The target was YhcF, an uncharacterized helix-turn-helix transcriptional regulator from Bacillus subtilis. The site was a largely helical surface with adjoining loops, rich in charged side chains.

Target sequence: MDNQFQSSKPIYLQIADQIFYRLVRKELLPGDKLPSVREMAIQTKVNPNTIQRTYSEMERLGIVETRRGQGTFIAEKAEIVDELKDKLTREVLEGFVKQMKELGLTKEEMLEGIKTFTEGG

Starting antibody Fv: VH: QVQLVQSGAEVKKPGASVKVSCKASGYKFIDYSINWVRQATGQGLEWMGWMRPFFGKTGYAQKFQGRVTMTRNTSISTAYMELSSLRSEDTAVYYCARLPLNLNSEGEEVTDVWGQGTTVTVSS VL: QSVLTQPPSVSAAPGQKVTISCSGSSSNINRYSVYWYQQLPGTAPKLLIYSSKYRASGIPDRFSGSKSGTSATLGITGLQTGDEADYYCGTYDSSLGGYMVFGGGTKLTVL

This is the structural model for those sequences.
Amino acid sequence: MDNQFQSSKPIYLQIADQIFYRLVRKELLPGDKLPSVREMAIQTKVNPNTIQRTYSEMERLGIVETRRGQGTFIAEKAEIVDELKDKLTREVLEGFVKQMKELGLTKEEMLEGIKTFTEGG
Amino acid sequence: QVQLVQSGAEVKKPGASVKVSCKASGYKFIDYSINWVRQATGQGLEWMGWMRPFFGKTGYAQKFQGRVTMTRNTSISTAYMELSSLRSEDTAVYYCARLPLNLNSEGEEVTDVWGQGTTVTVSS
Amino acid sequence: QSVLTQPPSVSAAPGQKVTISCSGSSSNINRYSVYWYQQLPGTAPKLLIYSSKYRASGIPDRFSGSKSGTSATLGITGLQTGDEADYYCGTYDSSLGGYMVFGGGTKLTVL
Repeated sequence: MDNQFQSSKPIYLQIADQIFYRLVRKELLPGDKLPSVREMAIQTKVNPNTIQRTYSEMERLGIVETRRGQGTFIAEKAEIVDELKDKLTREVLEGFVKQMKELGLTKEEMLEGIKTFTEGG
Repeated sequence: QVQLVQSGAEVKKPGASVKVSCKASGYKFIDYSINWVRQATGQGLEWMGWMRPFFGKTGYAQKFQGRVTMTRNTSISTAYMELSSLRSEDTAVYYCARLPLNLNSEGEEVTDVWGQGTTVTVSS
Repeated sequence: QSVLTQPPSVSAAPGQKVTISCSGSSSNINRYSVYWYQQLPGTAPKLLIYSSKYRASGIPDRFSGSKSGTSATLGITGLQTGDEADYYCGTYDSSLGGYMVFGGGTKLTVL
């Protein structure tokens, strides 16, 4: 189950999120070449049509561009990486806050808990 | 419906400061950058800078570096732009804008949202 | 004076086609996506084209965008009197710190 995809979210969006995480972690950089559709399909064990949809969506969003005869590249756009980081960070924090509220924690308790963990707690 | 509503017109003397507010509604304010763009009468659009609400990070055009401050109050979904040491050439309409976000949620079509503009007049 | 050059004005009759050019350099258009904005008289700008070639939500297919090398082009077919507006290209520029820049604008007159 190494390539576990959530059933509640389209696979092509989940693959896009994986690429976005690599960009935020600087494992991919602006200007880097992505694997071909066929190569990515093999790597992810996903239908090539799904990878094509992923790349087309990322191009529509301006995150990648196709250079004829050369492949698909990450756009050189520093604001895009910062926007991706903010989006992914917000999703993690939203999930955290939601779960902590379900446990009955107050805002103050959430902040103290984070402080404790980040101080080596 | 997605909206940006700006504060009203301002008249200022040279050397003063102005602070324009931009209240967002109809979307998750902290998910999108707010850009500030100005336009003098009969002139083109001039990009001033962006502010990302989540951490309050900013980036300013070099022309405005040192004179502009962009901030926000996330609890009321409001962005602010403050321009100091005003001169007559700062007379313009100031827009806040949520320019196209490069990442859309599923099913959401790409568009922008602009405030109605705030006229700032600098005269002695 | 912008690093993106647009013609100051263009005109054509209703029903005709026009193109509006945006000339840049290797530090901007050649490298980054291009955006096109329409500004009707007395209103805020509105996005027409994003990522160089895609129409924004609600924009009719008679508006099109493209880029090649250091230039971008907005095409408008089937001109209507309601298309009379100012049109701006926008992109990012690496020599300006990777920040946004607009072209000087083009006034379209529909005669």

All structures were computed, and each outcome was a prediction from a modelled interface, not a measurement. Binder residues are marked HC (heavy chain) or LC (light chain) and numbered sequentially along each chain; unmarked residues belong to the target. Each round was compared with the baseline, the best design up to that point.

## Round 1

HC N104M and LC Y54W replaced residues resting on Leu61 and Arg60, respectively. The variant was predicted to bind better and became the baseline. HC Met104 made no lasting contact and LC Trp54 stayed on Arg60, so neither obviously explained the gain. Elsewhere, HC Ser33 acquired a hydrogen bond to Glu79.

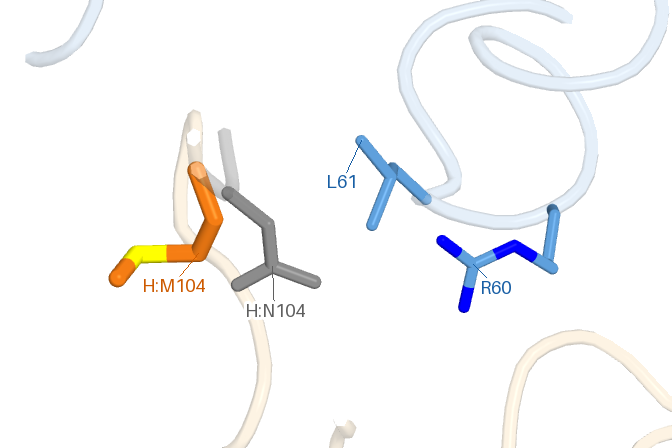
HC N104M near Arg60 and Leu61, with the old side chain gray, the new one orange and target residues blue. In every panel, a dashed line is a polar contact in that particular model; the discussion ignores those that don't recur across predictions.

## Round 2

HC S33R replaced the serine bonded to Glu79, and HC E106K a glutamate touching Pro10. The modelled interface deteriorated sharply, and both were dropped. HC Arg33 formed salt bridges with Glu79 and Glu83, and HC Lys106 met Leu13, but HC Trp50 left Glu79. Crowding or excess positive charge may have outweighed the new pairings.

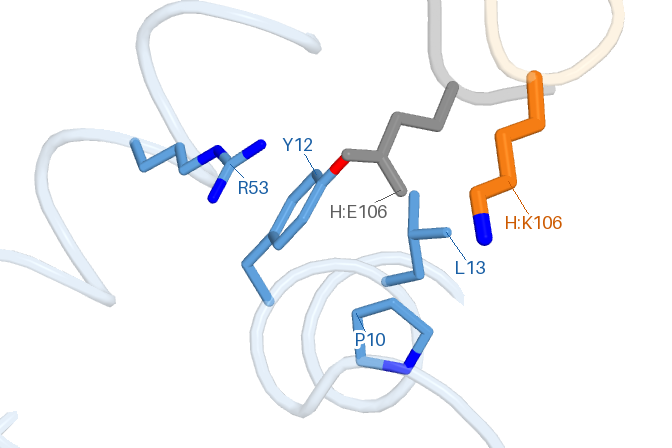
HC E106K with Pro10, Tyr12, Leu13 and Arg53.

## Round 3

HC V110F, LC Y92N and LC G97Y came together. The valine had grazed Arg60 and Leu61, the tyrosine lay against Lys77, and the glycine brushed Ala78. The variant greatly underperformed in silico and was discarded. The binder shifted, with HC Phe110 against Arg60 and Leu61 and both new LC residues making only marginal contact. Added bulk and lost aromatic packing may have unseated it.

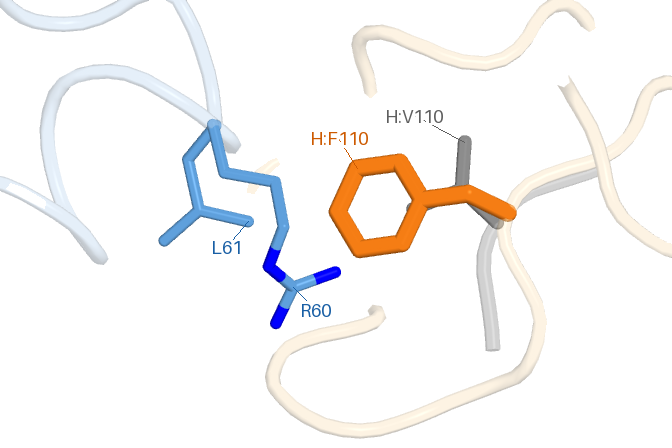
HC V110F beside Arg60 and Leu61.

## Round 4

HC D31Y replaced a salt-bridge partner of Arg90, and LC Y92Q the ring on Lys77. The pair was predicted to be harmless but no improvement, so the baseline stood. HC Tyr31 lay on Arg90 and hydrogen-bonded to Glu94, while LC Gln92 bonded to the Ala78 backbone, plausibly offsetting the losses.

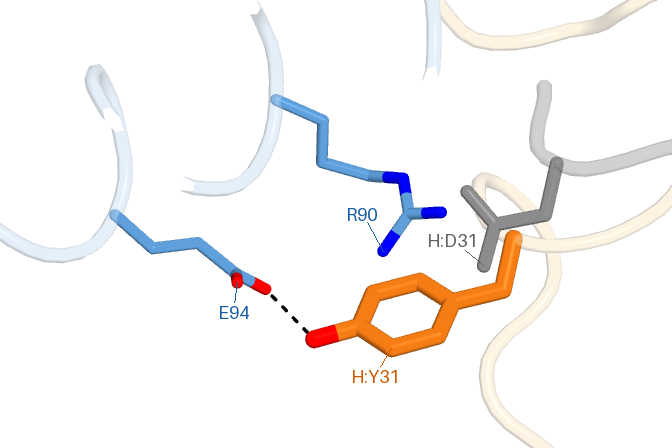
HC D31Y with Arg90 and Glu94.

## Round 5

HC R52H and HC K57Y replaced an arginine paired with Glu79 and Asp86 and a lysine paired with Asp82. Predicted binding was far worse, and neither was kept. The binder could not be placed reliably. This acidic stretch probably needed a positive partner, although the two losses were not separated.

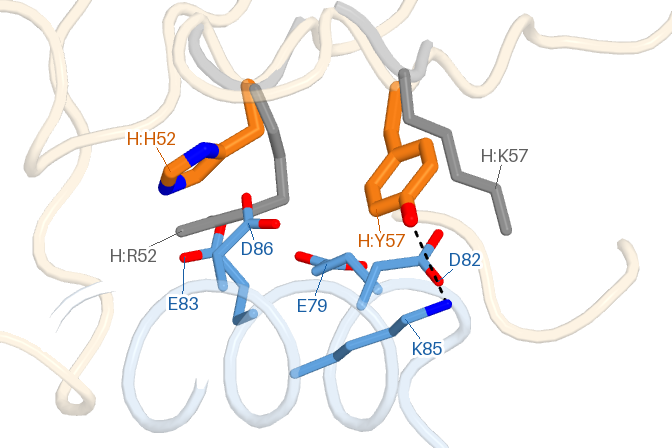
HC R52H and HC K57Y with Glu79, Asp82, Glu83 and Asp86.

## Round 6

HC L103Y altered a leucine lying on Glu83, Leu84 and Lys87, while HC E106M and LC Y99L altered contacts with Pro10 and Ala78, respectively. The variant roughly matched the baseline in silico and was not adopted. In a shifted pose, HC Tyr103 hydrogen-bonded to Arg90 and HC Met106 reached Leu13, Phe20, Glu57, Met58 and Leu61. LC Leu99 lost steady contact, and such losses perhaps cancelled the added hydrophobic burial.

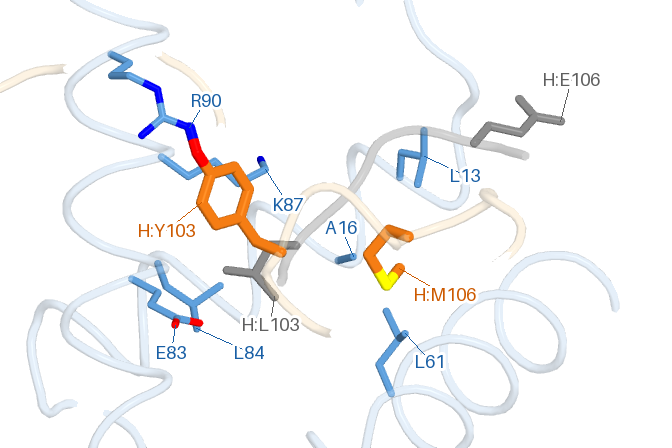
HC L103Y and HC E106M with Leu13, Leu61, Glu83, Lys87 and Arg90.

## Round 7

HC M104N reverted a methionine lacking stable contacts, and LC Y32N replaced a tyrosine on Glu76 and Lys77. The modelled interface improved, and both were carried forward. LC Asn32 kept the packing and backbone hydrogen bond at Glu76, while HC Asn104 remained unengaged. LC Ser94 also reached Glu76, perhaps given room by the smaller LC residue.

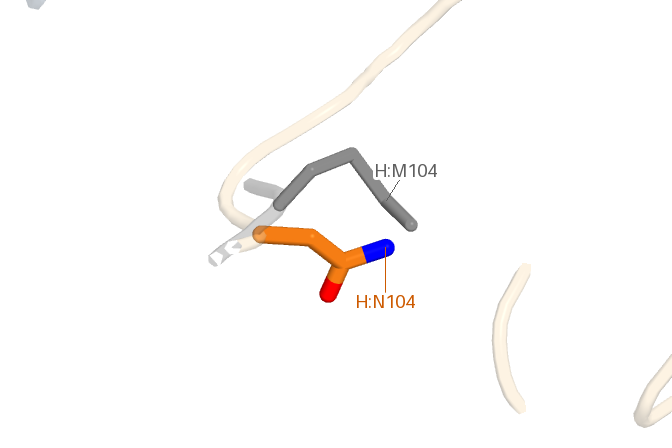
HC M104N, with no target residue close enough to draw.

## Round 8

HC N102S changed a residue skimming Leu61 and Glu83, and LC W54Y the ring on Arg60. Predicted binding hardly moved, leaving the baseline in place. Both new residues kept the same contacts, suggesting some latitude in size.

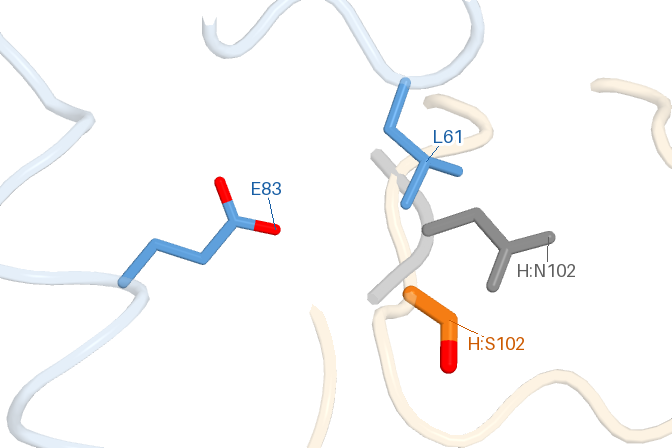
HC N102S near Leu61 and Glu83.

## Round 9

LC R31Y replaced an arginine paired with Glu76 but close to Arg67, and LC Y50D a framework tyrosine packed and hydrogen-bonded against Arg60. The combination was predicted to be very harmful and was rejected. LC Tyr31 lay on Arg67, Phe73 and Glu76, LC Asp50 scarcely reached Arg60, and HC Arg52 lost Glu79. The short aspartate probably could not substitute for the ring, despite its complementary charge.

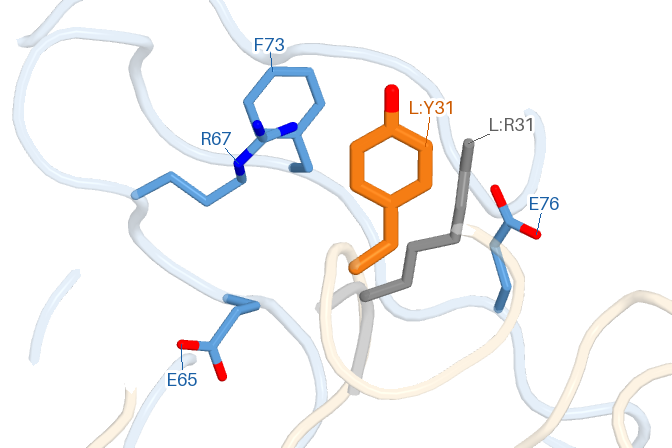
LC R31Y with Glu65, Arg67, Phe73 and Glu76.

## Round 10

HC L103I reshaped a leucine contacting Phe20, Ile63, Glu83, Leu84 and Lys87, alongside LC W54Y at Arg60. The modelled interface was about as good, and the baseline remained. LC Tyr54 held Arg60, and HC Ile103 touched Phe20, Leu61, Ile63 and Lys87. This mostly nonpolar surface apparently accepted either isomer.

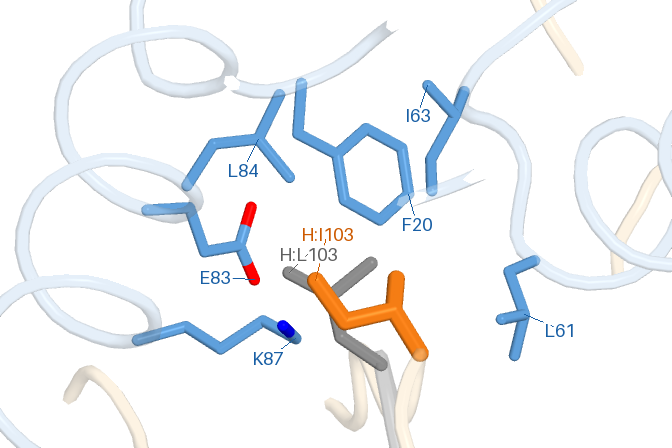
HC L103I among Phe20, Leu61, Ile63, Leu84 and Lys87.

## Round 11

HC L99W and HC S105L replaced residues without persistent contacts, and LC W54Y again changed the ring on Arg60. The variant slightly outperformed the baseline in silico and succeeded it. HC Leu105 settled on Leu13, Phe20, Glu57 and Leu61, whereas HC Trp99 only brushed Glu83 and LC Tyr54 stayed on Arg60. Covering the hydrophobic patch was a plausible cause, though not isolated.

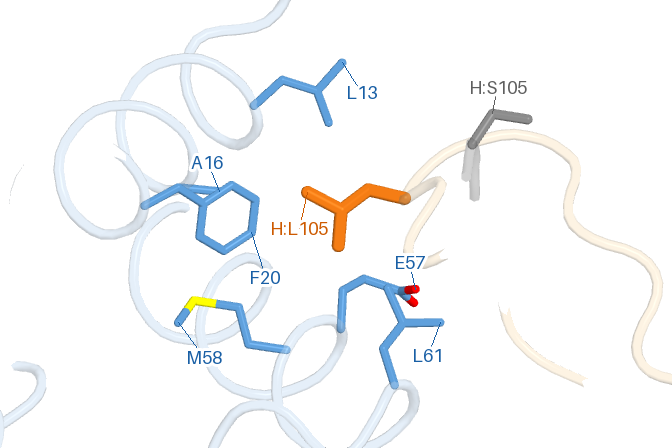
HC S105L with Leu13, Phe20, Glu57 and Leu61.

## Round 12

HC K28W replaced the salt-bridge partner of Glu94, HC F55S a ring on Thr89, and LC S51H a serine bonded to the Arg60 backbone. The design was predicted to bind worse and was set aside. LC His51 bonded to the backbone from Arg60 to Gly62, and HC Ser55 to Asp86, while HC Trp28 merely grazed Arg90. The extra hydrogen bonds seemingly did not repay the lost charge pair and aromatic packing.

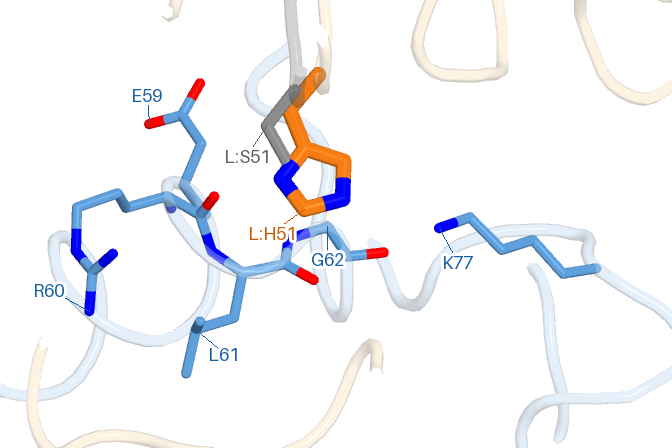
LC S51H beside Arg60, Leu61 and Gly62.

## Round 13

LC N32K, LC S33Y and LC G98K replaced hydrogen-bond partners of Glu76, Glu65 and Ala78, respectively. Together they underperformed in silico and were not retained. Both lysines made only glancing contact, LC Tyr33 turned to Gly62 and Val64, and HC Arg52 lost Glu79. Longer side chains probably disrupted the close approach that backbone hydrogen bonds require.

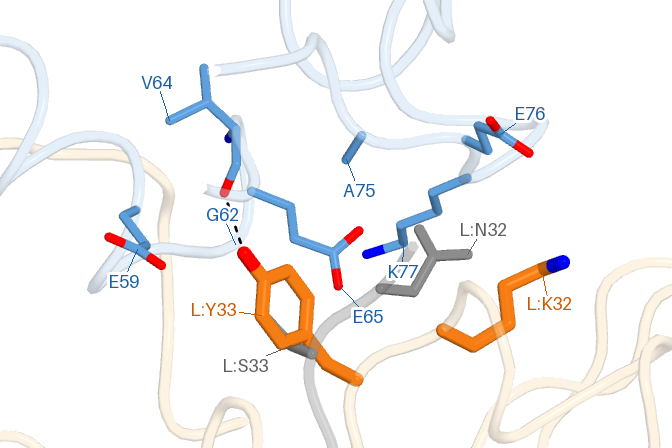
LC S33Y and LC N32K with Gly62, Val64, Glu65 and Glu76.

## Round 14

HC R52I replaced the arginine bridging Glu79 and Asp86, and HC F54Y a ring on Thr89, Arg90 and Leu93. These replacements were predicted to be harmful, and the baseline held. HC Ile52 still touched Asp82, Glu83 and Asp86 but could form no salt bridges, a likely cost on an acidic surface. HC Tyr54 also lost Thr89.

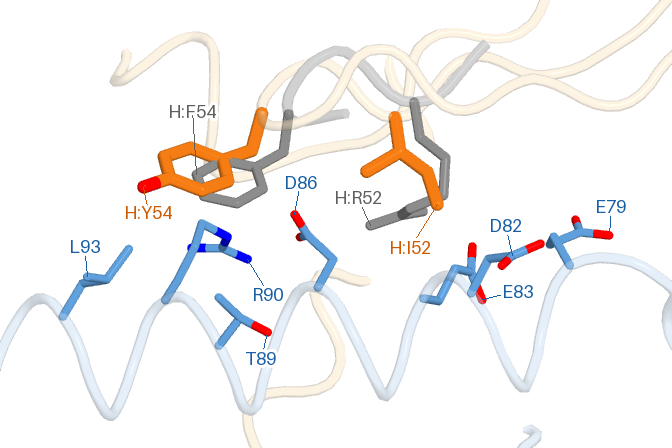
HC R52I and HC F54Y with Glu79, Asp86, Thr89, Arg90 and Leu93.

## Round 15

HC K57Q replaced the lysine paired with Asp82, and LC Y54L the ring on Arg60. Predicted binding was essentially unchanged, and neither was adopted. HC Gln57 stayed on Asp82 and hydrogen-bonded to Asp86, while LC Leu54 still covered Arg60. Neither the charge nor the ring therefore appeared essential.

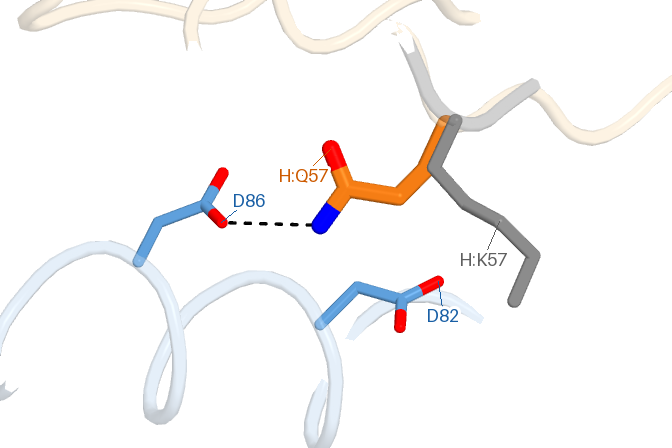
HC K57Q with Asp82 and Asp86.

## Design and target preferences

The best design came from round 11 and was predicted to bind far better than the start. Its net replacements were HC L99W, HC S105L and LC Y32N.

Final sequence: VH: QVQLVQSGAEVKKPGASVKVSCKASGYKFIDYSINWVRQATGQGLEWMGWMRPFFGKTGYAQKFQGRVTMTRNTSISTAYMELSSLRSEDTAVYYCARWPLNLNLEGEEVTDVWGQGTTVTVSS VL: QSVLTQPPSVSAAPGQKVTISCSGSSSNINRNSVYWYQQLPGTAPKLLIYSSKYRASGIPDRFSGSKSGTSATLGITGLQTGDEADYYCGTYDSSLGGYMVFGGGTKLTVL

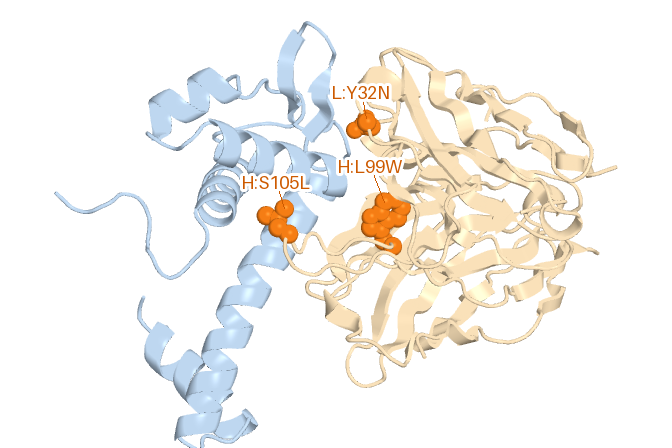
The final complex, with the target pale blue, the binder pale orange and side chains differing from the start as orange spheres.

Because replacements were always combined, preferences at single positions remained inferences. The predictions favored a positive HC Arg52 facing Glu79 and Asp86, with aromatic HC Phe54 and HC Phe55 near Thr89 and HC Lys28 opposite Glu94. They also favored aliphatic side chains at HC 103 and HC 105, over the hydrophobic surface formed by Leu13, Phe20, Leu61, Ile63 and Leu84.

On the light chain, they favored LC Tyr50 against Arg60, LC Arg31 against Glu76, and compact hydrogen-bonding residues at LC 32, LC 33 and LC 98. HC 57 and LC 54 were more permissive. The predictions disfavored losing the bridge between HC Arg52 and Glu79, and putting bulky or long charged side chains where small residues already hydrogen-bonded to the target.